A patch of greasy side chains, edged with a few charges and exposed backbone groups, asks two things of a binder: a close nonpolar fit, and hydrogen bonds for the polar atoms it covers. The site on this target, methylated-DNA--protein-cysteine methyltransferase from Alteromonadales, posed that problem for a 113-residue nanobody. All structures and outcomes here were computed rather than measured, so real binding may differ.

Target sequence: MNKNEKIQYIARLIPSGKVATYGQVADLAGFPNGARMVGRALAAAPEGSQIPWHRIINSQGKISLPKDSNAYREQMERLRSEGVIITNGKIKMSEYCWHPDSATLILSIPF

Starting nanobody: DVQLQASGGGSVQAGGSLRLSCVASQNVSNFLKTGWYRQVPGSQRERVALIMGTIIYYAGSVEGRFTISRDNAKNSIYLQMNNLKPEDSAVYYCRALSRDDYWGQGTQVTVSS

Backbone model:
Amino acid sequence: MNKNEKIQYIARLIPSGKVATYGQVADLAGFPNGARMVGRALAAAPEGSQIPWHRIINSQGKISLPKDSNAYREQMERLRSEGVIITNGKIKMSEYCWHPDSATLILSIPF
Amino acid sequence: DVQLQASGGGSVQAGGSLRLSCVASQNVSNFLKTGWYRQVPGSQRERVALIMGTIIYYAGSVEGRFTISRDNAKNSIYLQMNNLKPEDSAVYYCRALSRDDYWGQGTQVTVSS
């Protein structure tokens, strides 16, 4: 499993109505300080893979895409449809950040 | 194709220590999840320790005594076993998840009282 596949696997675990930071996804995939890898891995995802890229935001609780882009608007729409409140381009991370129980997470992944 | 080779088993007195090693034929960064299992004859294999990214899991019976680690430069996964007890006697297997599920051949640990 290459680095992109590991990151894409972790991204699929983020629940609807929650968000994760690029750094959090990188850490869980085994790439500390690998936040930049996450953006590239999401861009490299196979067509139709349905990876929930919209649930991944920057460490400031903001969408990192250009505000005048169609991708920014789409991410806002998807997050709002999942019940995530976005105020002045910012998400309240204390409420919406994904904090999985570590034991539950590692034991739920198939071996 | 992935091959895992476990080593470091042996006989030790209760209270002693052993360090198990598992050498992979590929870079250990290619694995999503790795771990150690053990089996006593006639029983199912049981989890001992697992690692995925920054998450580490230990079975309650070994927590505080065993430490799982990995060394990417040596393509290796380790299990440091301290304060060994007779009930820790088993064949220990390393396991790795990539696209497929891979097992090492096992290494015997025998702890005498």

Numbering runs sequentially along each chain, without an antibody scheme. At the start, the binder's CDR1 loop reached target M1, K6 and Y9 as well as the target's C-terminal end. CDR2 lay against target D27, L28 and the mostly helical stretch from S102 to I109, while CDR3 met target M1, E5 and F111. A script made one change at a time, and each mutant was compared with the best design so far, called the reference.

## K33R

Replacing the CDR1 lysine with arginine was predicted to weaken binding greatly. Binder K33 had hydrogen-bonded to the backbone of target I106 and I109 while resting against I106 and F111. The mutant could not be placed reliably, so its contacts were unknown. Arginine's broad, flat tip may not have fitted where lysine's compact amine did.

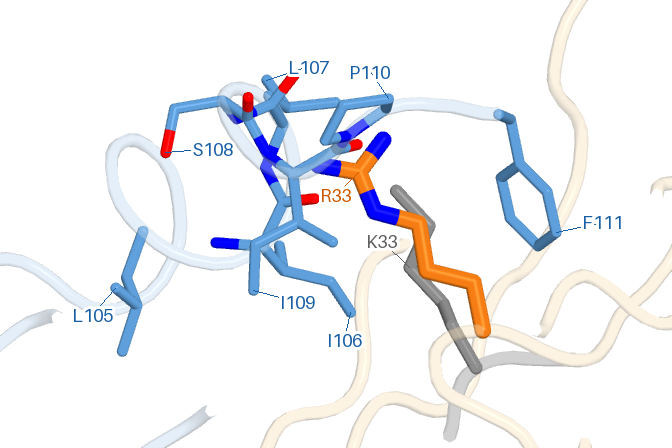
K33R laid onto the earlier design's pose, with the old side chain in gray, the new one in orange and target L105 through F111 in blue. Only one of the repeated predictions is pictured each time, with dashes for its possible hydrogen bonds; the text follows the consensus of the predictions, so the two can differ.

## N30D

N30D, also in CDR1, came out ahead in the prediction and became the reference. Both residues made the same backbone-to-backbone hydrogen bond with target M1. Elsewhere, binder framework residue Y37 gained contact with target F111, which may have helped, although nothing at position 30 itself explained the gain.

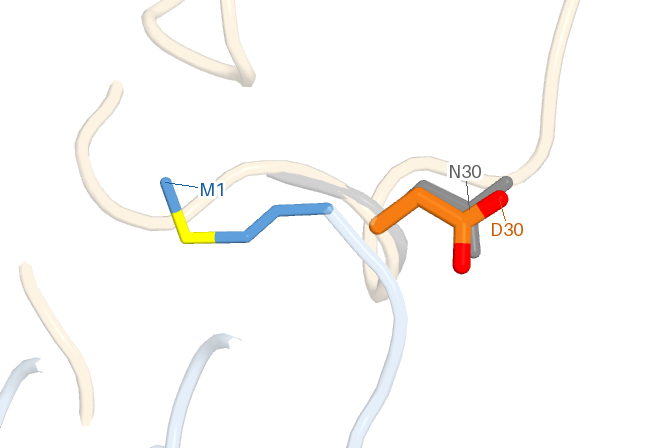
N30D beside target M1.

## G35V

The CDR1 change G35V was predicted to impair binding severely. The glycine had only grazed target F111, and with valine no dependable arrangement of the complex emerged. A branched side chain probably took up room needed by the target's ring or by neighboring binder residues.

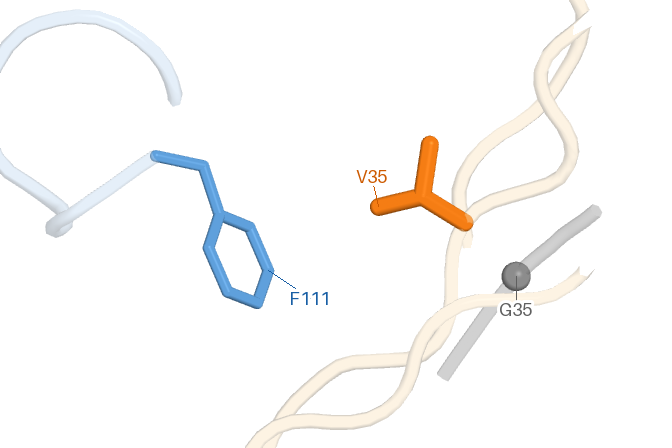
G35V with target F111.

## T54S

In CDR2, T54S was predicted to improve binding, and it joined N30D in the reference. Threonine had simply leaned on target D27. Serine kept that contact and added two hydrogen bonds to the D27 backbone, one from its own backbone and one from its hydroxyl. Shedding threonine's methyl group plausibly let the loop settle into a better bonding geometry.

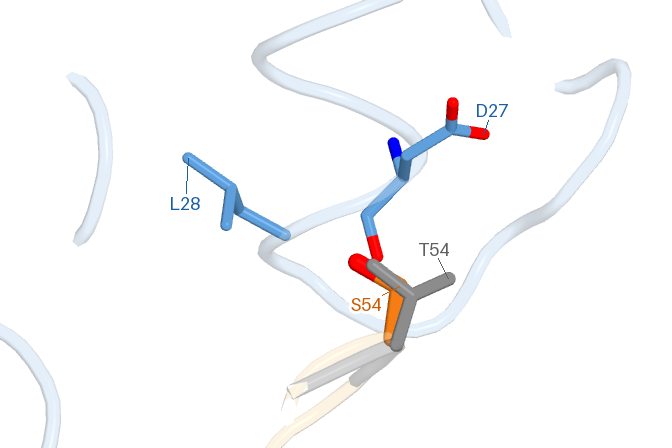
T54S next to target D27 and L28.

## G53S

One position earlier, G53S came out far behind in the prediction. Glycine had lightly brushed target D27 through G30, whereas serine bonded to the D27 backbone and touched L28. However, binder S54 lost its packing and backbone-to-backbone bond with target D27, and binder M52 lost target I10. The new contacts apparently came at the neighbors' expense.

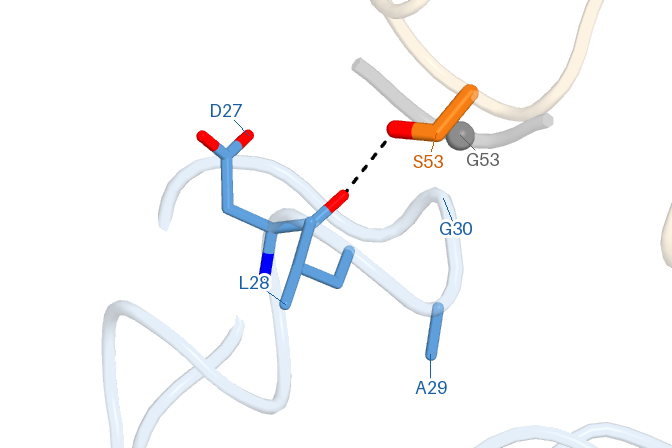
G53S with target D27, L28, A29 and G30.

## M52W

Tryptophan in place of CDR2's M52 was predicted to diminish binding sharply. Methionine had nestled among target I10, L105, I106 and I109, a nonpolar cluster well suited to a flexible chain. The mutant had no trustworthy modelled placement, perhaps because a rigid double ring was too bulky for that space.

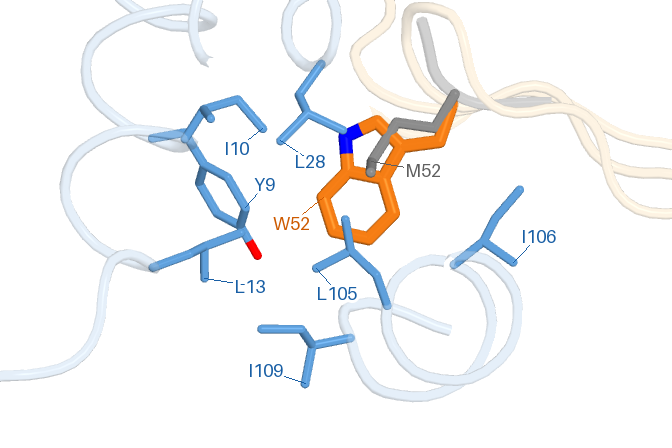
M52W among target residues including I10, L105, I106 and I109.

## S98D

S98D, in CDR3, was predicted to weaken binding. Serine had hydrogen-bonded to the backbone of target M1, but aspartate hardly reached that residue, and binder F31 lost its backbone bond to target K6. A carboxylate cannot donate a hydrogen bond as a hydroxyl can, which may account for the difference.

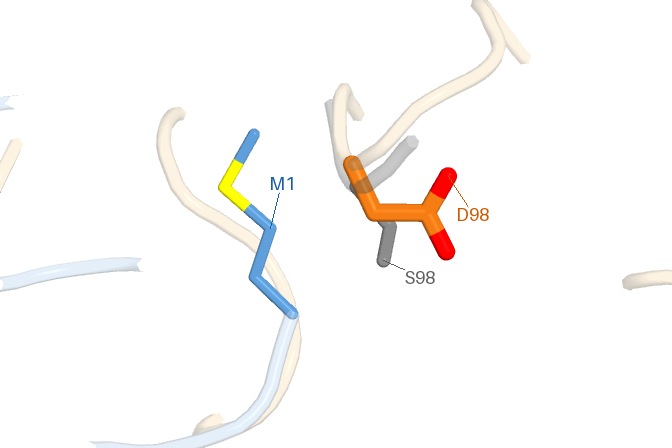
S98D near target M1.

## L50I

Although it merely moved a branch point, the CDR2 change L50I came out far behind in the prediction. Leucine had spanned target I106 and F111. Isoleucine reached only I106, and binder K33 stopped packing against that same residue. Side-chain shape seemed to matter here, since size and greasiness were essentially unchanged.

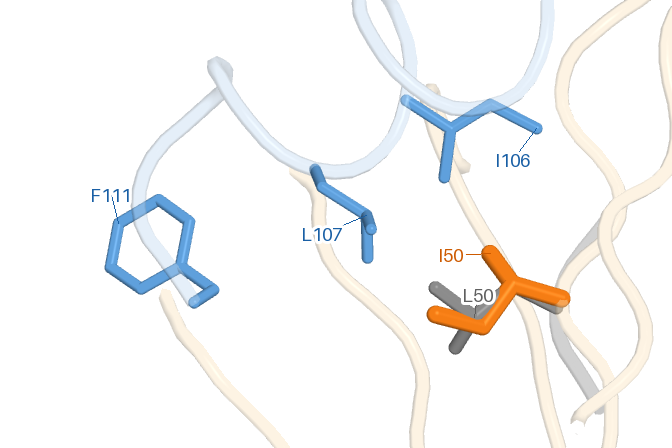
L50I with target I106, L107 and F111.

## F31W

Enlarging a CDR1 ring with F31W was predicted to impair binding heavily. Phenylalanine had bonded to target K6 through its backbone, while tryptophan only skimmed target M1 and K6. Binder R95 also lost its hydrogen bond to target F111. Because the original contact came from the backbone, the larger ring may have acted by displacing the loop.

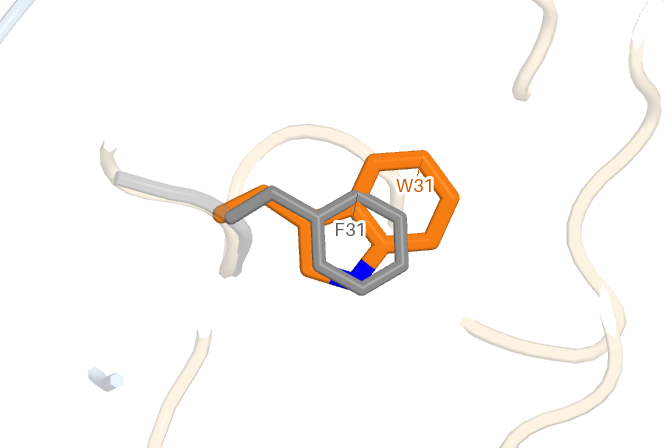
F31W, with no target residue close enough to be drawn.

## S54G

Trimming the CDR2 serine to glycine was predicted to diminish binding greatly. Both hydrogen bonds to target D27 vanished, leaving a faint touch. Binder M52 and Y57 lost target I10 and A103 respectively, and binder R95 lost its bond to target F111. Taken with threonine, this suggested that serine offered a useful hydroxyl without excess bulk or flexibility.

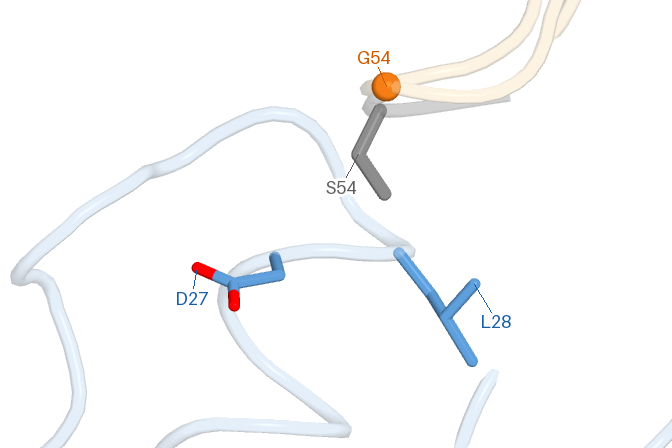
S54G beside target D27 and L28.

## D30L

D30L came out about level in the prediction, so the reference kept aspartate. Leucine preserved this CDR1 position's backbone bond to target M1. With a nonpolar residue doing about as well, negative charge was unlikely to be the whole reason for aspartate's earlier advantage over asparagine.

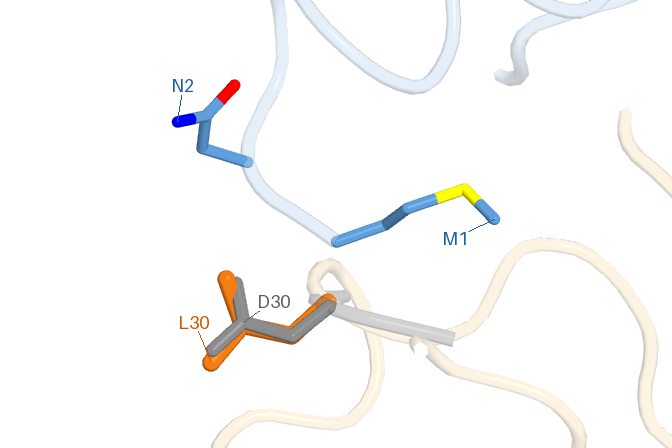
D30L with target M1 and N2.

## D101S

The CDR3 change D101S was predicted to boost binding and was carried forward with N30D and T54S. Serine lay against target F111 just as aspartate had, and binder R95 actually lost its hydrogen bond to the F111 backbone. The contacts therefore did not explain the gain. One possibility is that a neutral residue was more comfortable beside the nonpolar ring at the target's chain end.

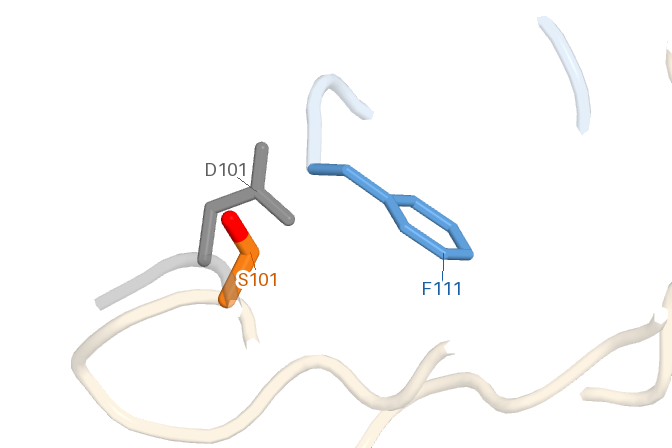
D101S next to target F111.

## G53Y

G53Y put the mutant far behind in the prediction. Where the CDR2 glycine had made only glancing contacts, tyrosine pressed against target G30 and P32. As with serine here, binder M52 lost target I10, and binder S54 lost its packing and backbone-to-backbone bond with target D27. The same losses from two very different side chains suggested that this loop needed glycine.

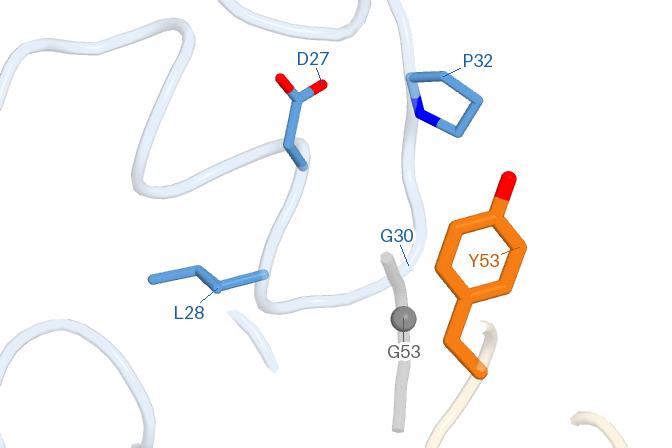
G53Y with target D27, L28, G30 and P32.

## L32V

Shortening CDR1's L32 to valine was predicted to weaken binding. Both side chains touched target M1 and Y9, so no lost partner accounted for the result. Valine, which branches right beside the backbone, may have fitted the same surface less well.

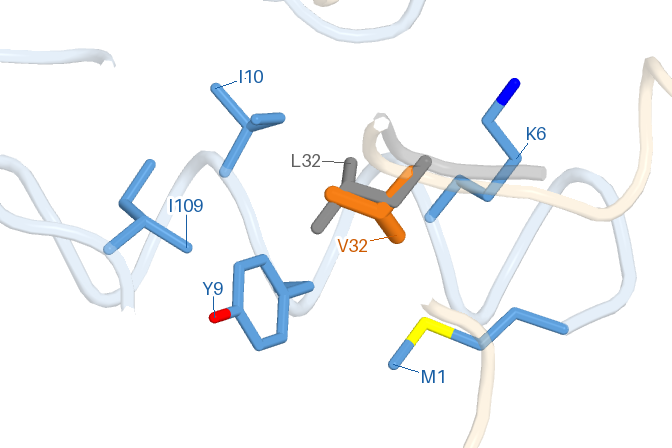
L32V amid target M1, K6, Y9, I10 and I109.

## L32I

Isoleucine at the same position also came out behind in the prediction. It retained leucine's contacts with target M1 and Y9 and added K6 and I10, showing that more contacts need not mean a better design. Isoleucine shares valine's early branch, so that shape may have been what the loop tolerated poorly.

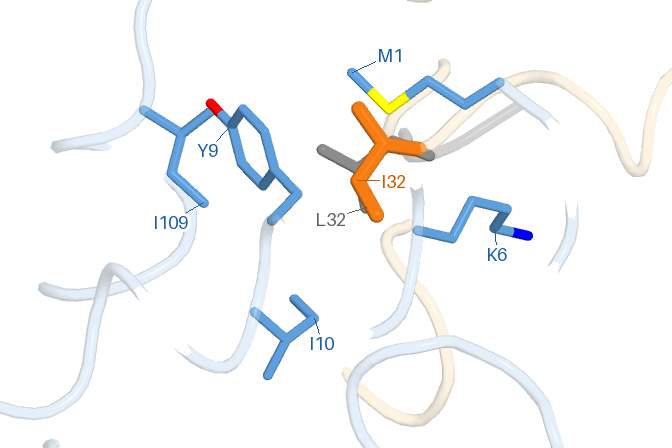
L32I with target M1, K6, Y9, I10 and I109.

## S29G

S29G left predicted binding essentially unchanged, and serine stayed in the reference. This CDR1 position bonded to target K6 through its backbone, which glycine did too. The hydroxyl appeared to contribute little.

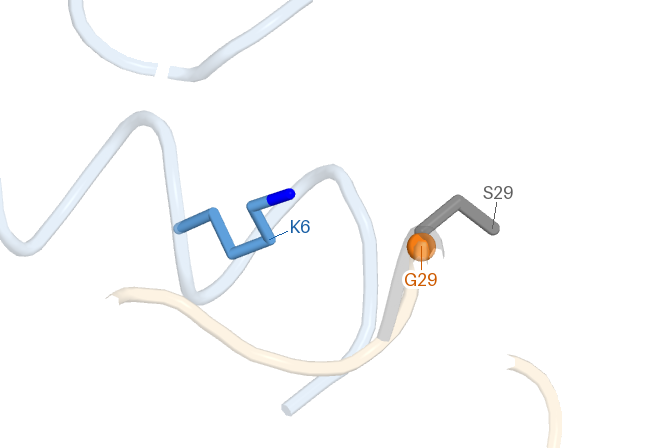
S29G beside target K6.

## L97E

Introducing a charge into CDR3 with L97E was predicted to impair binding severely. Glutamate still touched target F111, as leucine had, but binder F31 lost its bond to target K6, and binder L50 and M52 lost target F111 and I10 respectively. A carboxylate is costly to shield from water, and placing one against the ring may have unsettled the wider interface.

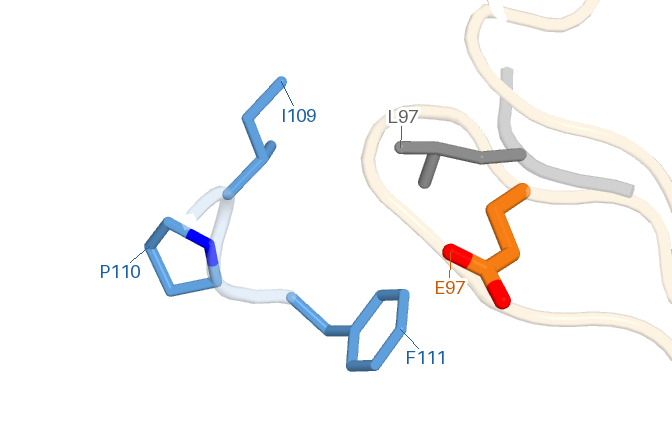
L97E near target I109, P110 and F111.

## The resulting design

The best design combined N30D+T54S+D101S. It came out far ahead of the starting nanobody in the prediction, with a confidently modelled interface.

Final nanobody: DVQLQASGGGSVQAGGSLRLSCVASQNVSDFLKTGWYRQVPGSQRERVALIMGSIIYYAGSVEGRFTISRDNAKNSIYLQMNNLKPEDSAVYYCRALSRDSYWGQGTQVTVSS

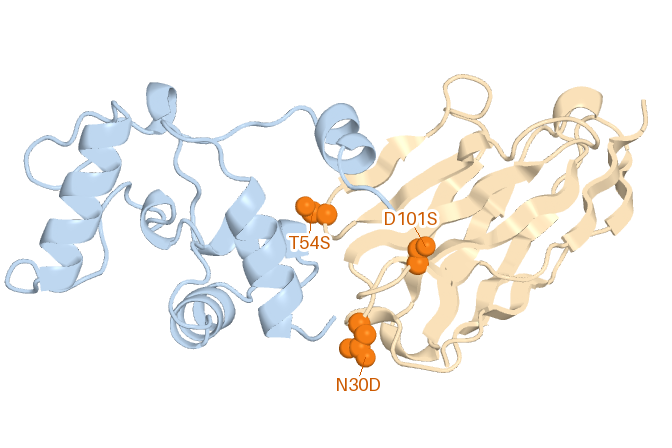
The whole final complex, with the target in pale blue, the binder in pale orange and the side chains that differ from the start as orange spheres.

## What this target wants

The predictions favored closely fitted nonpolar side chains on the binder: leucine at 50 and 97 against target F111, flexible methionine at 52 among the target's aliphatic residues, and leucine at 32 against target M1 and Y9. Binder Y37, R47, I55, Y57 and R95 extended the packing, and R99 formed a salt bridge with target E5, although none of these was varied.

Most of the favored polar contacts addressed the target's backbone, through binder K33, S54 and S98. The predictions also preferred glycine at binder positions 35 and 53, phenylalanine at 31, and serine over aspartate at 101. Binder positions 29 and 30, which bonded through their own backbone, were more forgiving.

The predictions argued against added bulk at binder positions 31, 33, 35, 52 and 53, branching next to the backbone at 32, 50 and 54, glycine at 54, and acidic residues at 97, 98 and 101.